User: The target is the exodeoxyribonuclease 7 small subunit from Nocardia farcinica, and the starting design is an 83-residue minibinder.

Target: MADSDKDELAEIAGFGYERARDELVNVVKMLEQGGMDLDESLALWERGEALANRCEEHLAGARKRVEDALAGSESDES

Starting design: SALDEFGRDLGKELENLVEKLKRNGIKVNDRVARRAIEDFRRDAEEVRAELEALGETDRNEDAMKLKLFHKASEYLLIILAAQ

Predicted structure:
């Protein structure tokens, strides 16, 4: 495992939703273009997976906050 | 649509990666790789249909792109594991 790959994945943990989404779209474009060797392509793919997971973390958090708010509102009304 | 383009690019990426594996002397099970890419393309059509059913908002499109990327990643792992 290369140290640079690990550092890149750690940085993604701090990305906001829009940055993670935009970078995922860019990863897909870079992979489609080609011109990278095998190791670079696999590392970029791994980065894309981390970005996608980060986006899903944001979406899951927002959904939970909405669900908690609705559940709390229903509880207050009953 | 942007989702259609994203899915087509991912399909090409899977094909390109298979070719890179072969050029680097890594054995690729051709039947598994071809099947995985065909299955991905079928899944992409299903995801597009799902987007149409949900409504083509920016949020729904983003969610479907994430779904497609995870599917492509699963097929990539299948191709790599079939060595």
């Amino acid at each position: 495992m290369a140290d640079s790959d690990k550092d890149e994945l750690a940085e993604i943990a701090g990305f906001g939703y829009e940055r993670a989404r935009d970078e995922l779209v860019n990863v897909v474009k870079m992979l489609e273009q080609g011109g990278m060797d095998l190791d670079e392509s696999l590392a970029l793919w791994e980065r894309g997976e981390a970005l996608a997971n980060r986006c899903e973390e944001h979406l899951a958090g927002a959904r939970k906050r909405v669900e908690d708010a609705l559940a709390g509102s229903e509880s207050d009304e009953s | 649509s942007a989702l259609d383009e994203f899915g087509r690019d991912l399909g090409k990426e899977l094909e390109n990666l298979v070719e890179k594996l072969k050029r680097n002397g890594i054995k690729v099970n051709d039947r598994v790789a071809r099947r995985a890419i065909e299955d991905f393309r079928r899944d992409a059509e299903e995801v597009r249909a799902e987007l149409e059913a949900l409504g083509e908002t920016d949020r729904n499109e983003d969610a479907m792109k994430l779904k497609l990327f995870h599917k492509a990643s699963e097929y990539l792992l299948i191709i790599l594991a079939a060595q």

How does the design sit on the target?

Reply: It lays its first and third helices across a mostly helical surface. Every structure and binding outcome here is computed by a model, not measured.

On binder helix 1, Phe6 and Leu10 meet the nonpolar patch around target Val28, while Leu21 and Asn24 reach target Leu38. On helix 3, Phe69 sits among target Leu24, Val28, Trp45, Gly48 and Glu49. To either side, binder Asp62 forms a salt bridge with target Arg21, and binder His70 hydrogen-bonds to target Glu49 and Glu56. This design is the baseline until a better one replaces it, and all changes are to the binder.

User: What happens with phenylalanine in place of Glu13 and alanine in place of Asn24?

Reply: The pair is predicted to be damaging. Glu13, on helix 1, lies against target Val28, Leu31 and Trp45 and hydrogen-bonds to the Glu32 backbone, while Asn24 touches target Leu38. A phenylalanine side chain cannot make that bond and alanine has less reach, but the design cannot be placed reliably, so the cause is uncertain.

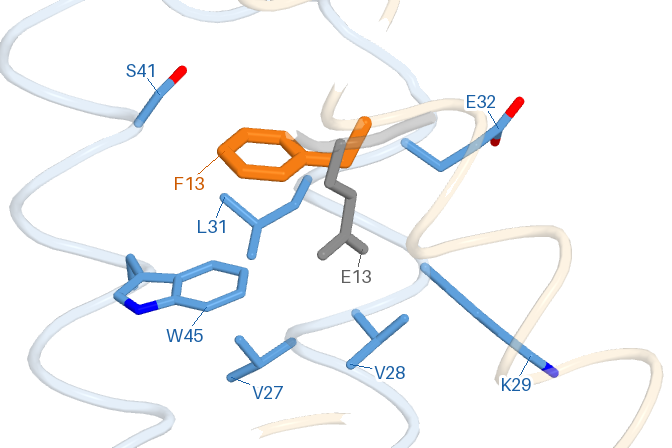
Phenylalanine in place of Glu13 near target Val28, Leu31, Glu32 and Trp45, with the old side chain gray, the new one orange and target residues blue. These views use one predicted model apiece and draw its polar contacts as dashes; the discussion ignores those that don't recur across predictions.

User: And tyrosine in place of Phe69, with arginine in place of His70?

Reply: The modelled interaction probably gets weaker. Tyrosine brings a hydroxyl to a largely nonpolar site, and arginine may disturb the histidine's hydrogen bonds, though neither new side chain has a dependable position.

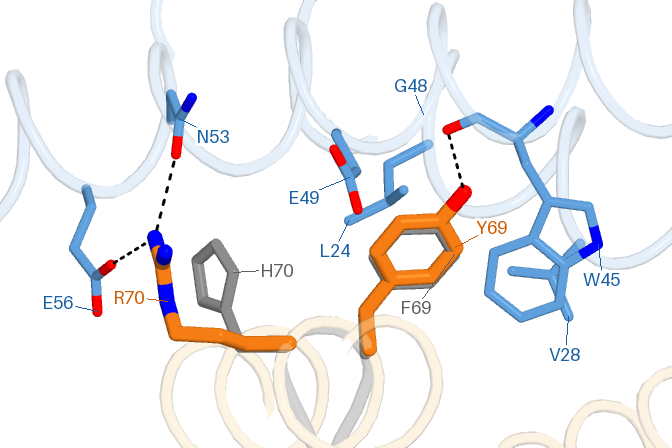
Tyrosine and arginine in place of Phe69 and His70, near target Trp45, Glu49 and Glu56.

User: What about glutamine in place of Phe69 and tryptophan in place of Ser73?

Reply: These are predicted to be tolerated, and the baseline stays. They remove the Phe69 ring and the serine hydroxyl that bonds to target Glu49. With the new arrangement unresolved, the contacts do not explain the tolerance.

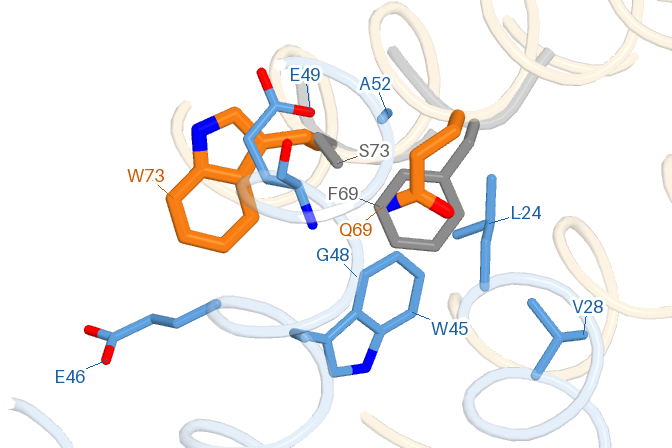
Glutamine and tryptophan in place of Phe69 and Ser73, near target Trp45 and Glu49.

User: Tyrosine in place of Asp62, and lysine in place of Phe69?

Reply: This design is predicted to bind more weakly. Tyrosine lacks the charge that pairs with target Arg21, and lysine would be costly to bury where the ring sits. Either could matter, as no clear binding mode emerges.

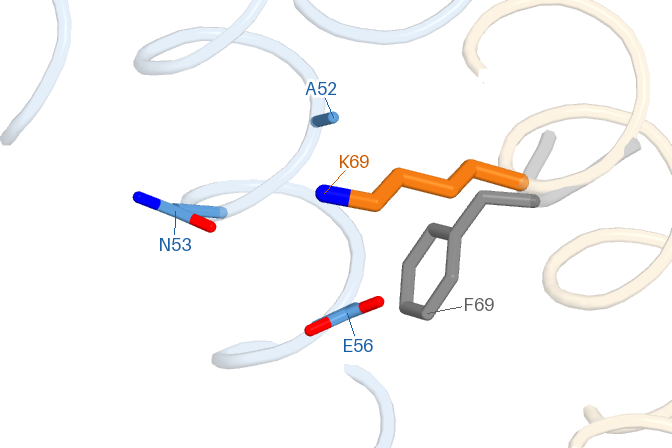
Lysine in place of Phe69 near target Ala52, Asn53 and Glu56, with the old binder overlaid on the new pose.

User: How about valine in place of Leu10 and tryptophan in place of Leu21?

Reply: The modelled interaction gets weaker. These leucines touch target Val28 and Leu38, respectively. Valine may fall short and tryptophan may crowd its neighbors, but their placement is too uncertain to tell.

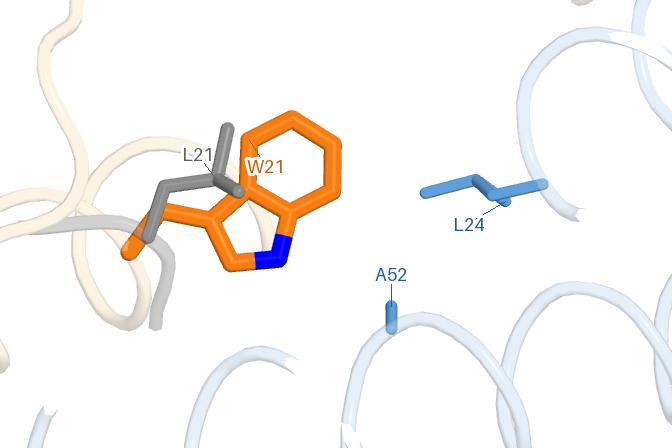
Tryptophan in place of Leu21 near target Leu24 and Ala52, with the old binder superimposed on the new pose.

User: Tyrosine in place of Asp62, with isoleucine in place of Ala72?

Reply: Together they are predicted to be damaging. The aspartate's salt bridge to target Arg21 is given up, and a branched side chain replaces a small one against target Trp45. Crowding there is plausible, without a trustworthy structure to confirm it.

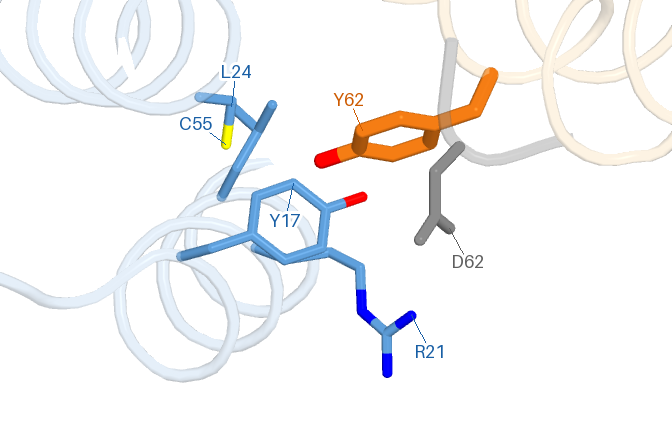
Tyrosine in place of Asp62, near target Tyr17, Arg21 and Cys55.

User: What do leucine in place of Asp62 and glutamate in place of His70 do?

Reply: Binding is predicted to weaken. Leucine cannot form the salt bridge, and glutamate puts an acid where histidine bonds to target Glu49 and Glu56. Repulsion is a reasonable inference, though the new contacts are unknown.

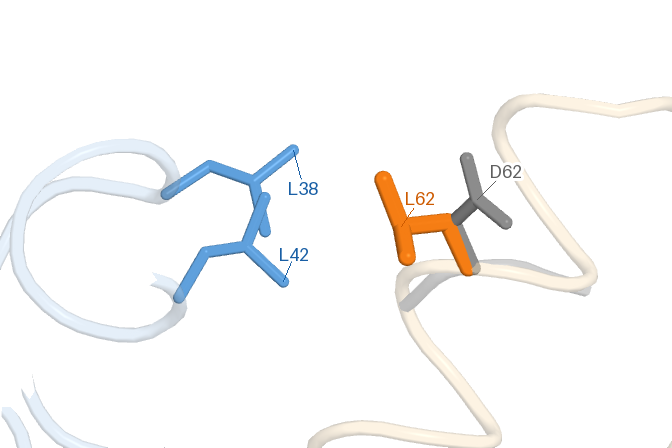
Leucine in place of Asp62 near target Leu38 and Leu42, with the old binder laid over the new pose.

User: Glutamate in place of Asp62, and alanine in place of Phe69?

Reply: The design is predicted to bind more weakly. Glutamate keeps the charge, whereas alanine cannot span the space between target Leu24 and Trp45. Lost packing is a likely contributor, but the complex is poorly defined.

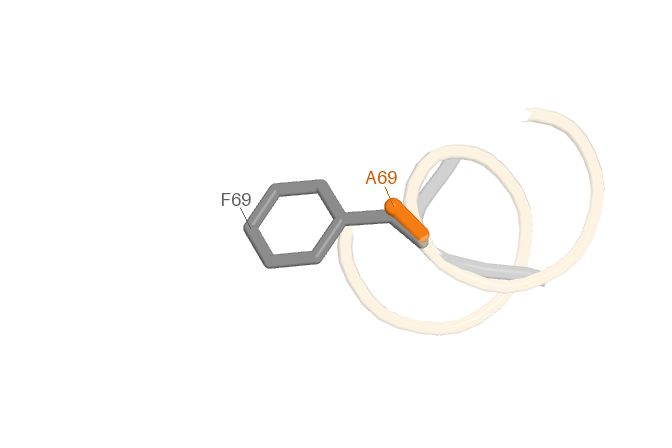
Alanine in place of Phe69, with the old binder overlaid on the new pose and no target residue near enough to draw.

User: And phenylalanine in place of Leu21, with tryptophan in place of Asn24?

Reply: That combination is predicted to be damaging. Both original residues rest on target Leu38, where there may be too little room for two rings. The model settles on no convincing alternative fit.

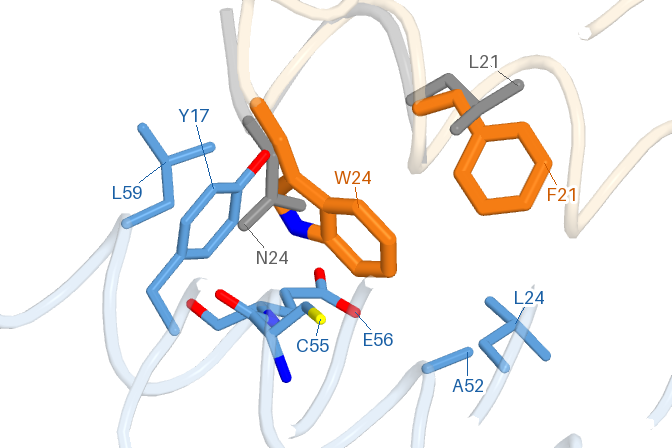
Phenylalanine and tryptophan in place of Leu21 and Asn24 near target Tyr17, Cys55 and Leu59, with the old binder overlaid on the new pose.

User: What about glutamine in place of Lys20 and arginine in place of His70?

Reply: The changes are predicted to be tolerated, leaving the baseline as it is. On helix 1, glutamine keeps the lysine's hydrogen bonds to the target's Met36 backbone and Ser41, and also touches Leu38. Arginine trades the histidine's contacts for a hydrogen bond to target Asn53 and a salt bridge with Glu56. The exchanges appear to balance.

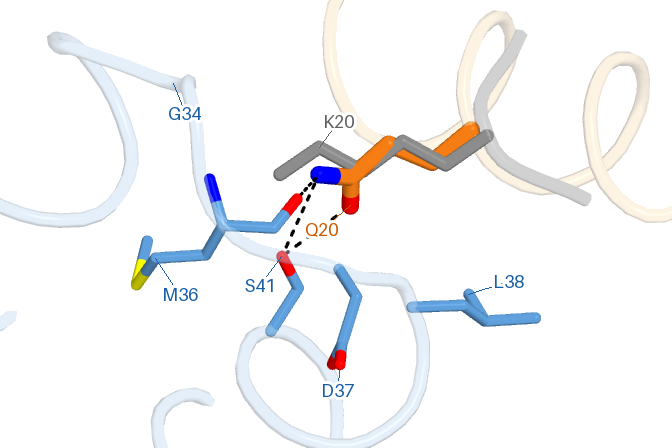
Glutamine in place of Lys20, near target Met36, Leu38 and Ser41.

User: Asparagine in place of Lys20, and arginine in place of Leu77?

Reply: The modelled interaction gets much stronger, and this becomes the baseline. Asn20 preserves the bonds to the target's Met36 backbone and Ser41 while adding packing against Leu38. On helix 3, Leu77 has no consistent partner, but Arg77 forms a salt bridge with target Glu49. A long, positive side chain suits that acidic patch, although either change could carry the gain.

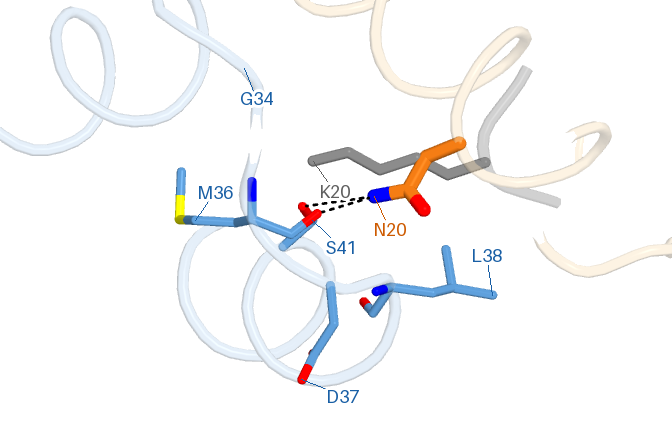
Asparagine in place of Lys20, near target Met36, Leu38 and Ser41.

User: From there, asparagine in place of Phe69 and tyrosine in place of Leu76?

Reply: This is predicted to be severely damaging. Both original side chains cover target Trp45, which a small amide and a larger phenol may do poorly. Their own contacts cannot be assigned.

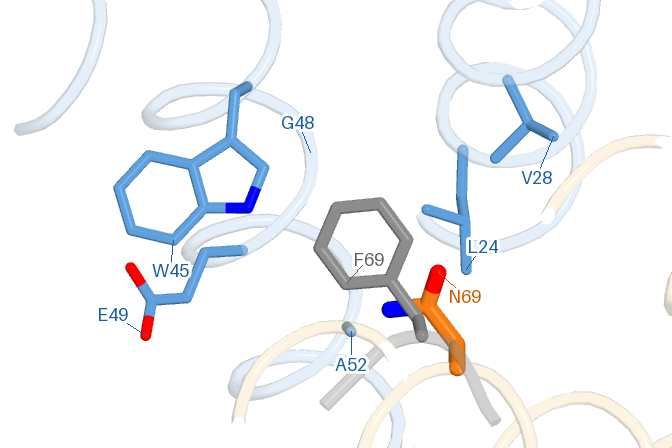
Asparagine in place of Phe69, near target Leu24, Val28 and Trp45.

User: Aspartate in place of Asn20, with valine in place of Leu66?

Reply: Predicted binding is about unchanged, so neither is kept. Asp20 loses the asparagine's hydrogen bonds and only grazes target Leu38 and Ser41. Val66, on helix 3, retains target Ala52 and Cys55 but loses Glu56. The contacts leave it unclear why these losses cost so little.

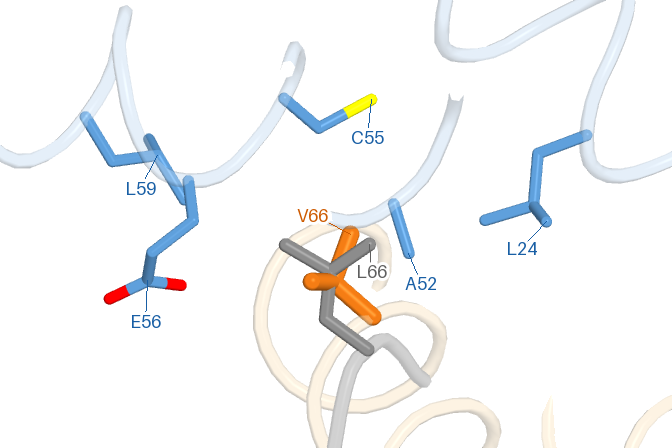
Valine in place of Leu66, near target Ala52, Cys55 and Glu56.

User: What about phenylalanine in place of Glu13 and leucine in place of Asp62?

Reply: The design is predicted to bind far more tightly and becomes the baseline. Phe13 lies against target Leu31 and Trp45, removing an acid from beside Glu32. Leu62 gives up the polar bonds to target Tyr17 and Arg21 but still touches both, and extends to Cys55 and Leu59. Binder Asp58 takes over those bonds, so the design seems to gain nonpolar contact while keeping the charge pair.

Each change also appears in an earlier design with weaker predicted binding, which suggests that partner changes and background matter.

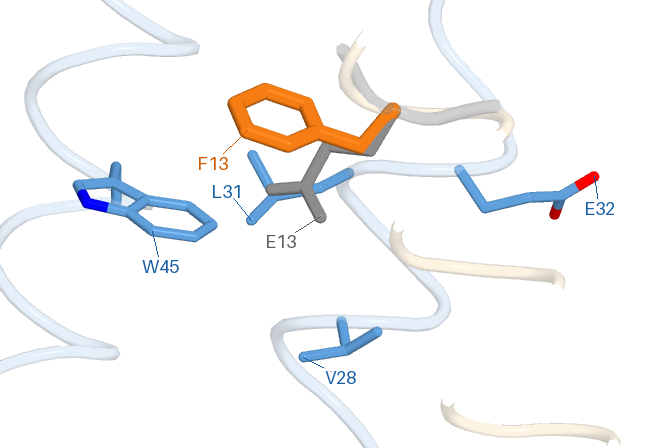
Phenylalanine in place of Glu13, near target Leu31, Glu32 and Trp45.

User: Asparagine in place of Phe69, and leucine in place of Ala72?

Reply: The modelled interaction gets much weaker. Phe69 fills the site bounded by target Leu24, Trp45 and Ala52, while Ala72 only brushes Trp45. Extra bulk at 72 apparently cannot make up for the ring, though the resulting geometry is uncertain.

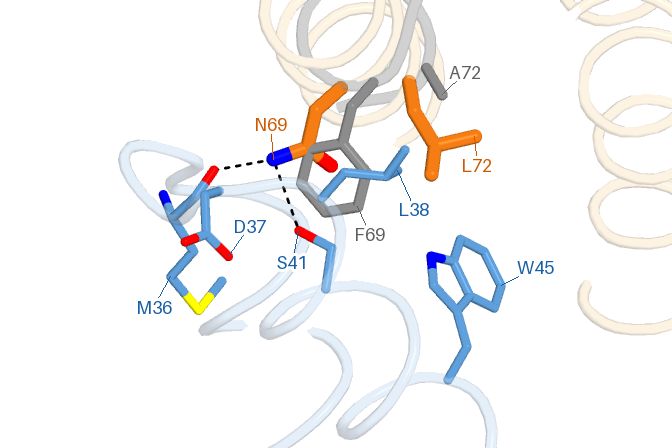
Asparagine and leucine in place of Phe69 and Ala72 near target Leu38, Ser41 and Trp45, with the old binder overlaid on the new pose.

User: And valine in place of Asp9, with methionine in place of Phe69?

Reply: These are predicted to be highly damaging. Val9, on helix 1, keeps contact with target Val28 and Glu32 and removes a like-charge pairing, but binder Glu5 now approaches Glu32 instead. Met69 stays in the ring's site yet loses target Val28 and Glu49, and binder Phe6, Leu10 and Lys12 also shed contacts. A flexible chain may fill this site less well than a flat ring.

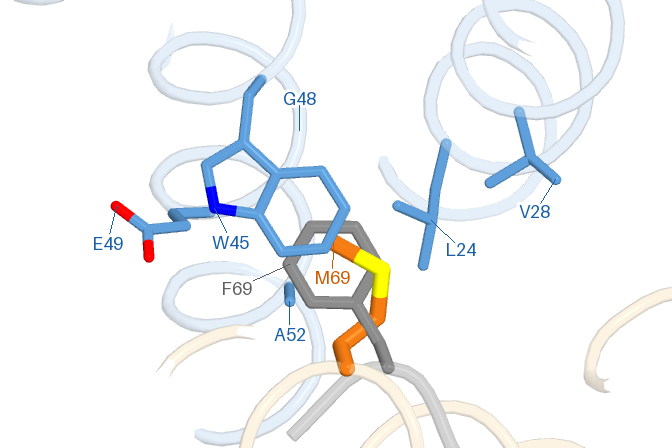
Methionine in place of Phe69, near target Leu24, Val28, Trp45 and Ala52.

User: Methionine in place of Leu10, and isoleucine in place of Phe69?

Reply: This design is predicted to bind far more weakly. Both original residues touch target Val28 and Trp45. The replacements cannot be located with confidence, but since both are nonpolar, shape probably matters too.

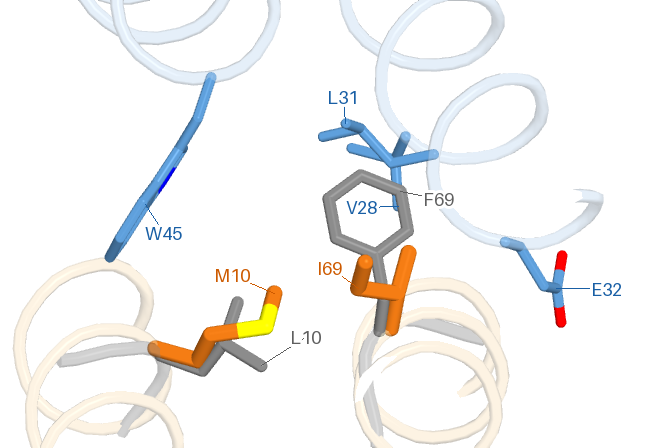
Methionine and isoleucine in place of Leu10 and Phe69 near target Val28 and Trp45, with the old binder superimposed on the new pose.

User: How about glutamate in place of Arg59 and valine in place of Leu66?

Reply: The pair is predicted to be slightly advantageous, and both enter the baseline. On helix 3, Glu59 keeps contact with target Leu59 but loses Tyr17. Val66 touches target Ala52 and Glu56 but loses Cys55, while binder Ala72 regains target Trp45. The helix may settle a little differently, though the contacts offer no clear cause.

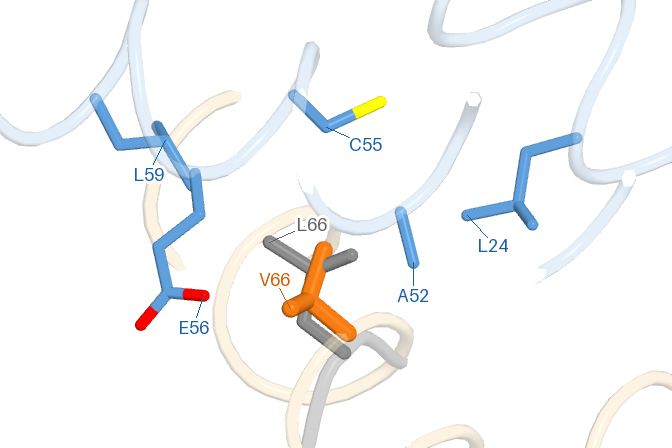
Valine in place of Leu66, near target Ala52, Cys55 and Glu56.

User: Glycine in place of Leu10, with lysine in place of Ile26?

Reply: The modelled interaction gets weaker, so the baseline holds. Glycine loses the leucine's packing against target Val28 and Trp45, and binder Phe6 loses target Leu24 and Val25. Glycine also tends to destabilize helices. Lys26, in a loop, meets target Leu38 more fully than isoleucine does, and binder Phe13 and Leu14 gain contacts, apparently without compensating.

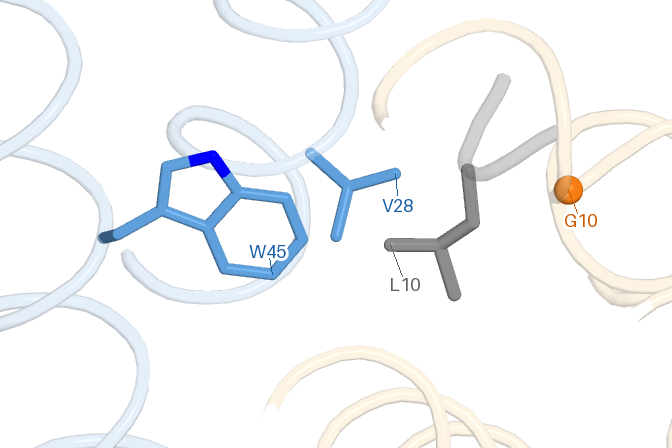
Glycine in place of Leu10, near target Val28 and Trp45.

User: Which design comes out best overall?

Reply: The one carrying Phe13, Asn20, Glu59, Leu62, Val66 and Arg77. It is predicted to bind far more tightly than the start, with a confidently modelled interface.

Its sequence: SALDEFGRDLGKFLENLVENLKRNGIKVNDRVARRAIEDFRRDAEEVRAELEALGETDENELAMKVKLFHKASEYLRIILAAQ

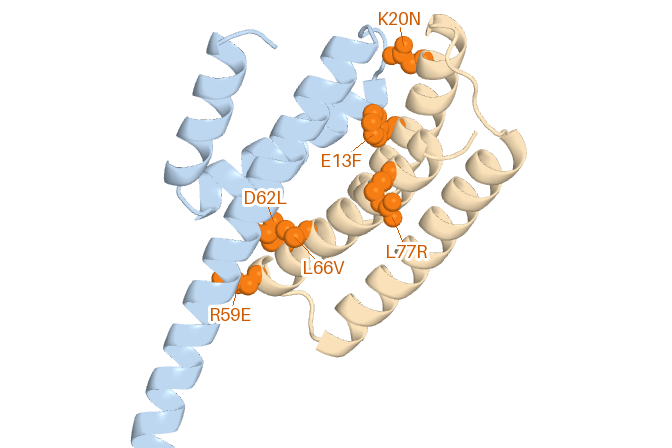
The whole final complex, with the target pale blue, the binder pale orange and side chains that differ from the start as orange spheres.

User: What does this target want from a binder?

Reply: The predictions favor a nonpolar center over target Leu24, Val28, Leu31 and Trp45, supplied by binder Phe6, Leu10, Phe13, Phe69 and Leu76. Leucine at 62 extends it toward target Cys55 and Leu59, and either valine or leucine serves at 66.

Around that center, they favor matched polar groups: an acid at 58 for target Tyr17 and Arg21, a small amide at 20 for the target's Met36 backbone, and His70, Ser73 and Arg77 facing target Glu49 and Glu56.

They generally disfavor replacing Phe69, where only glutamine paired with tryptophan at 73 holds level. Designs with Leu10 replaced, large rings at 21 and 24, more bulk at 72 or an acid at 70 also fare worse. Because the changes come in pairs, each single-position preference remains an inference.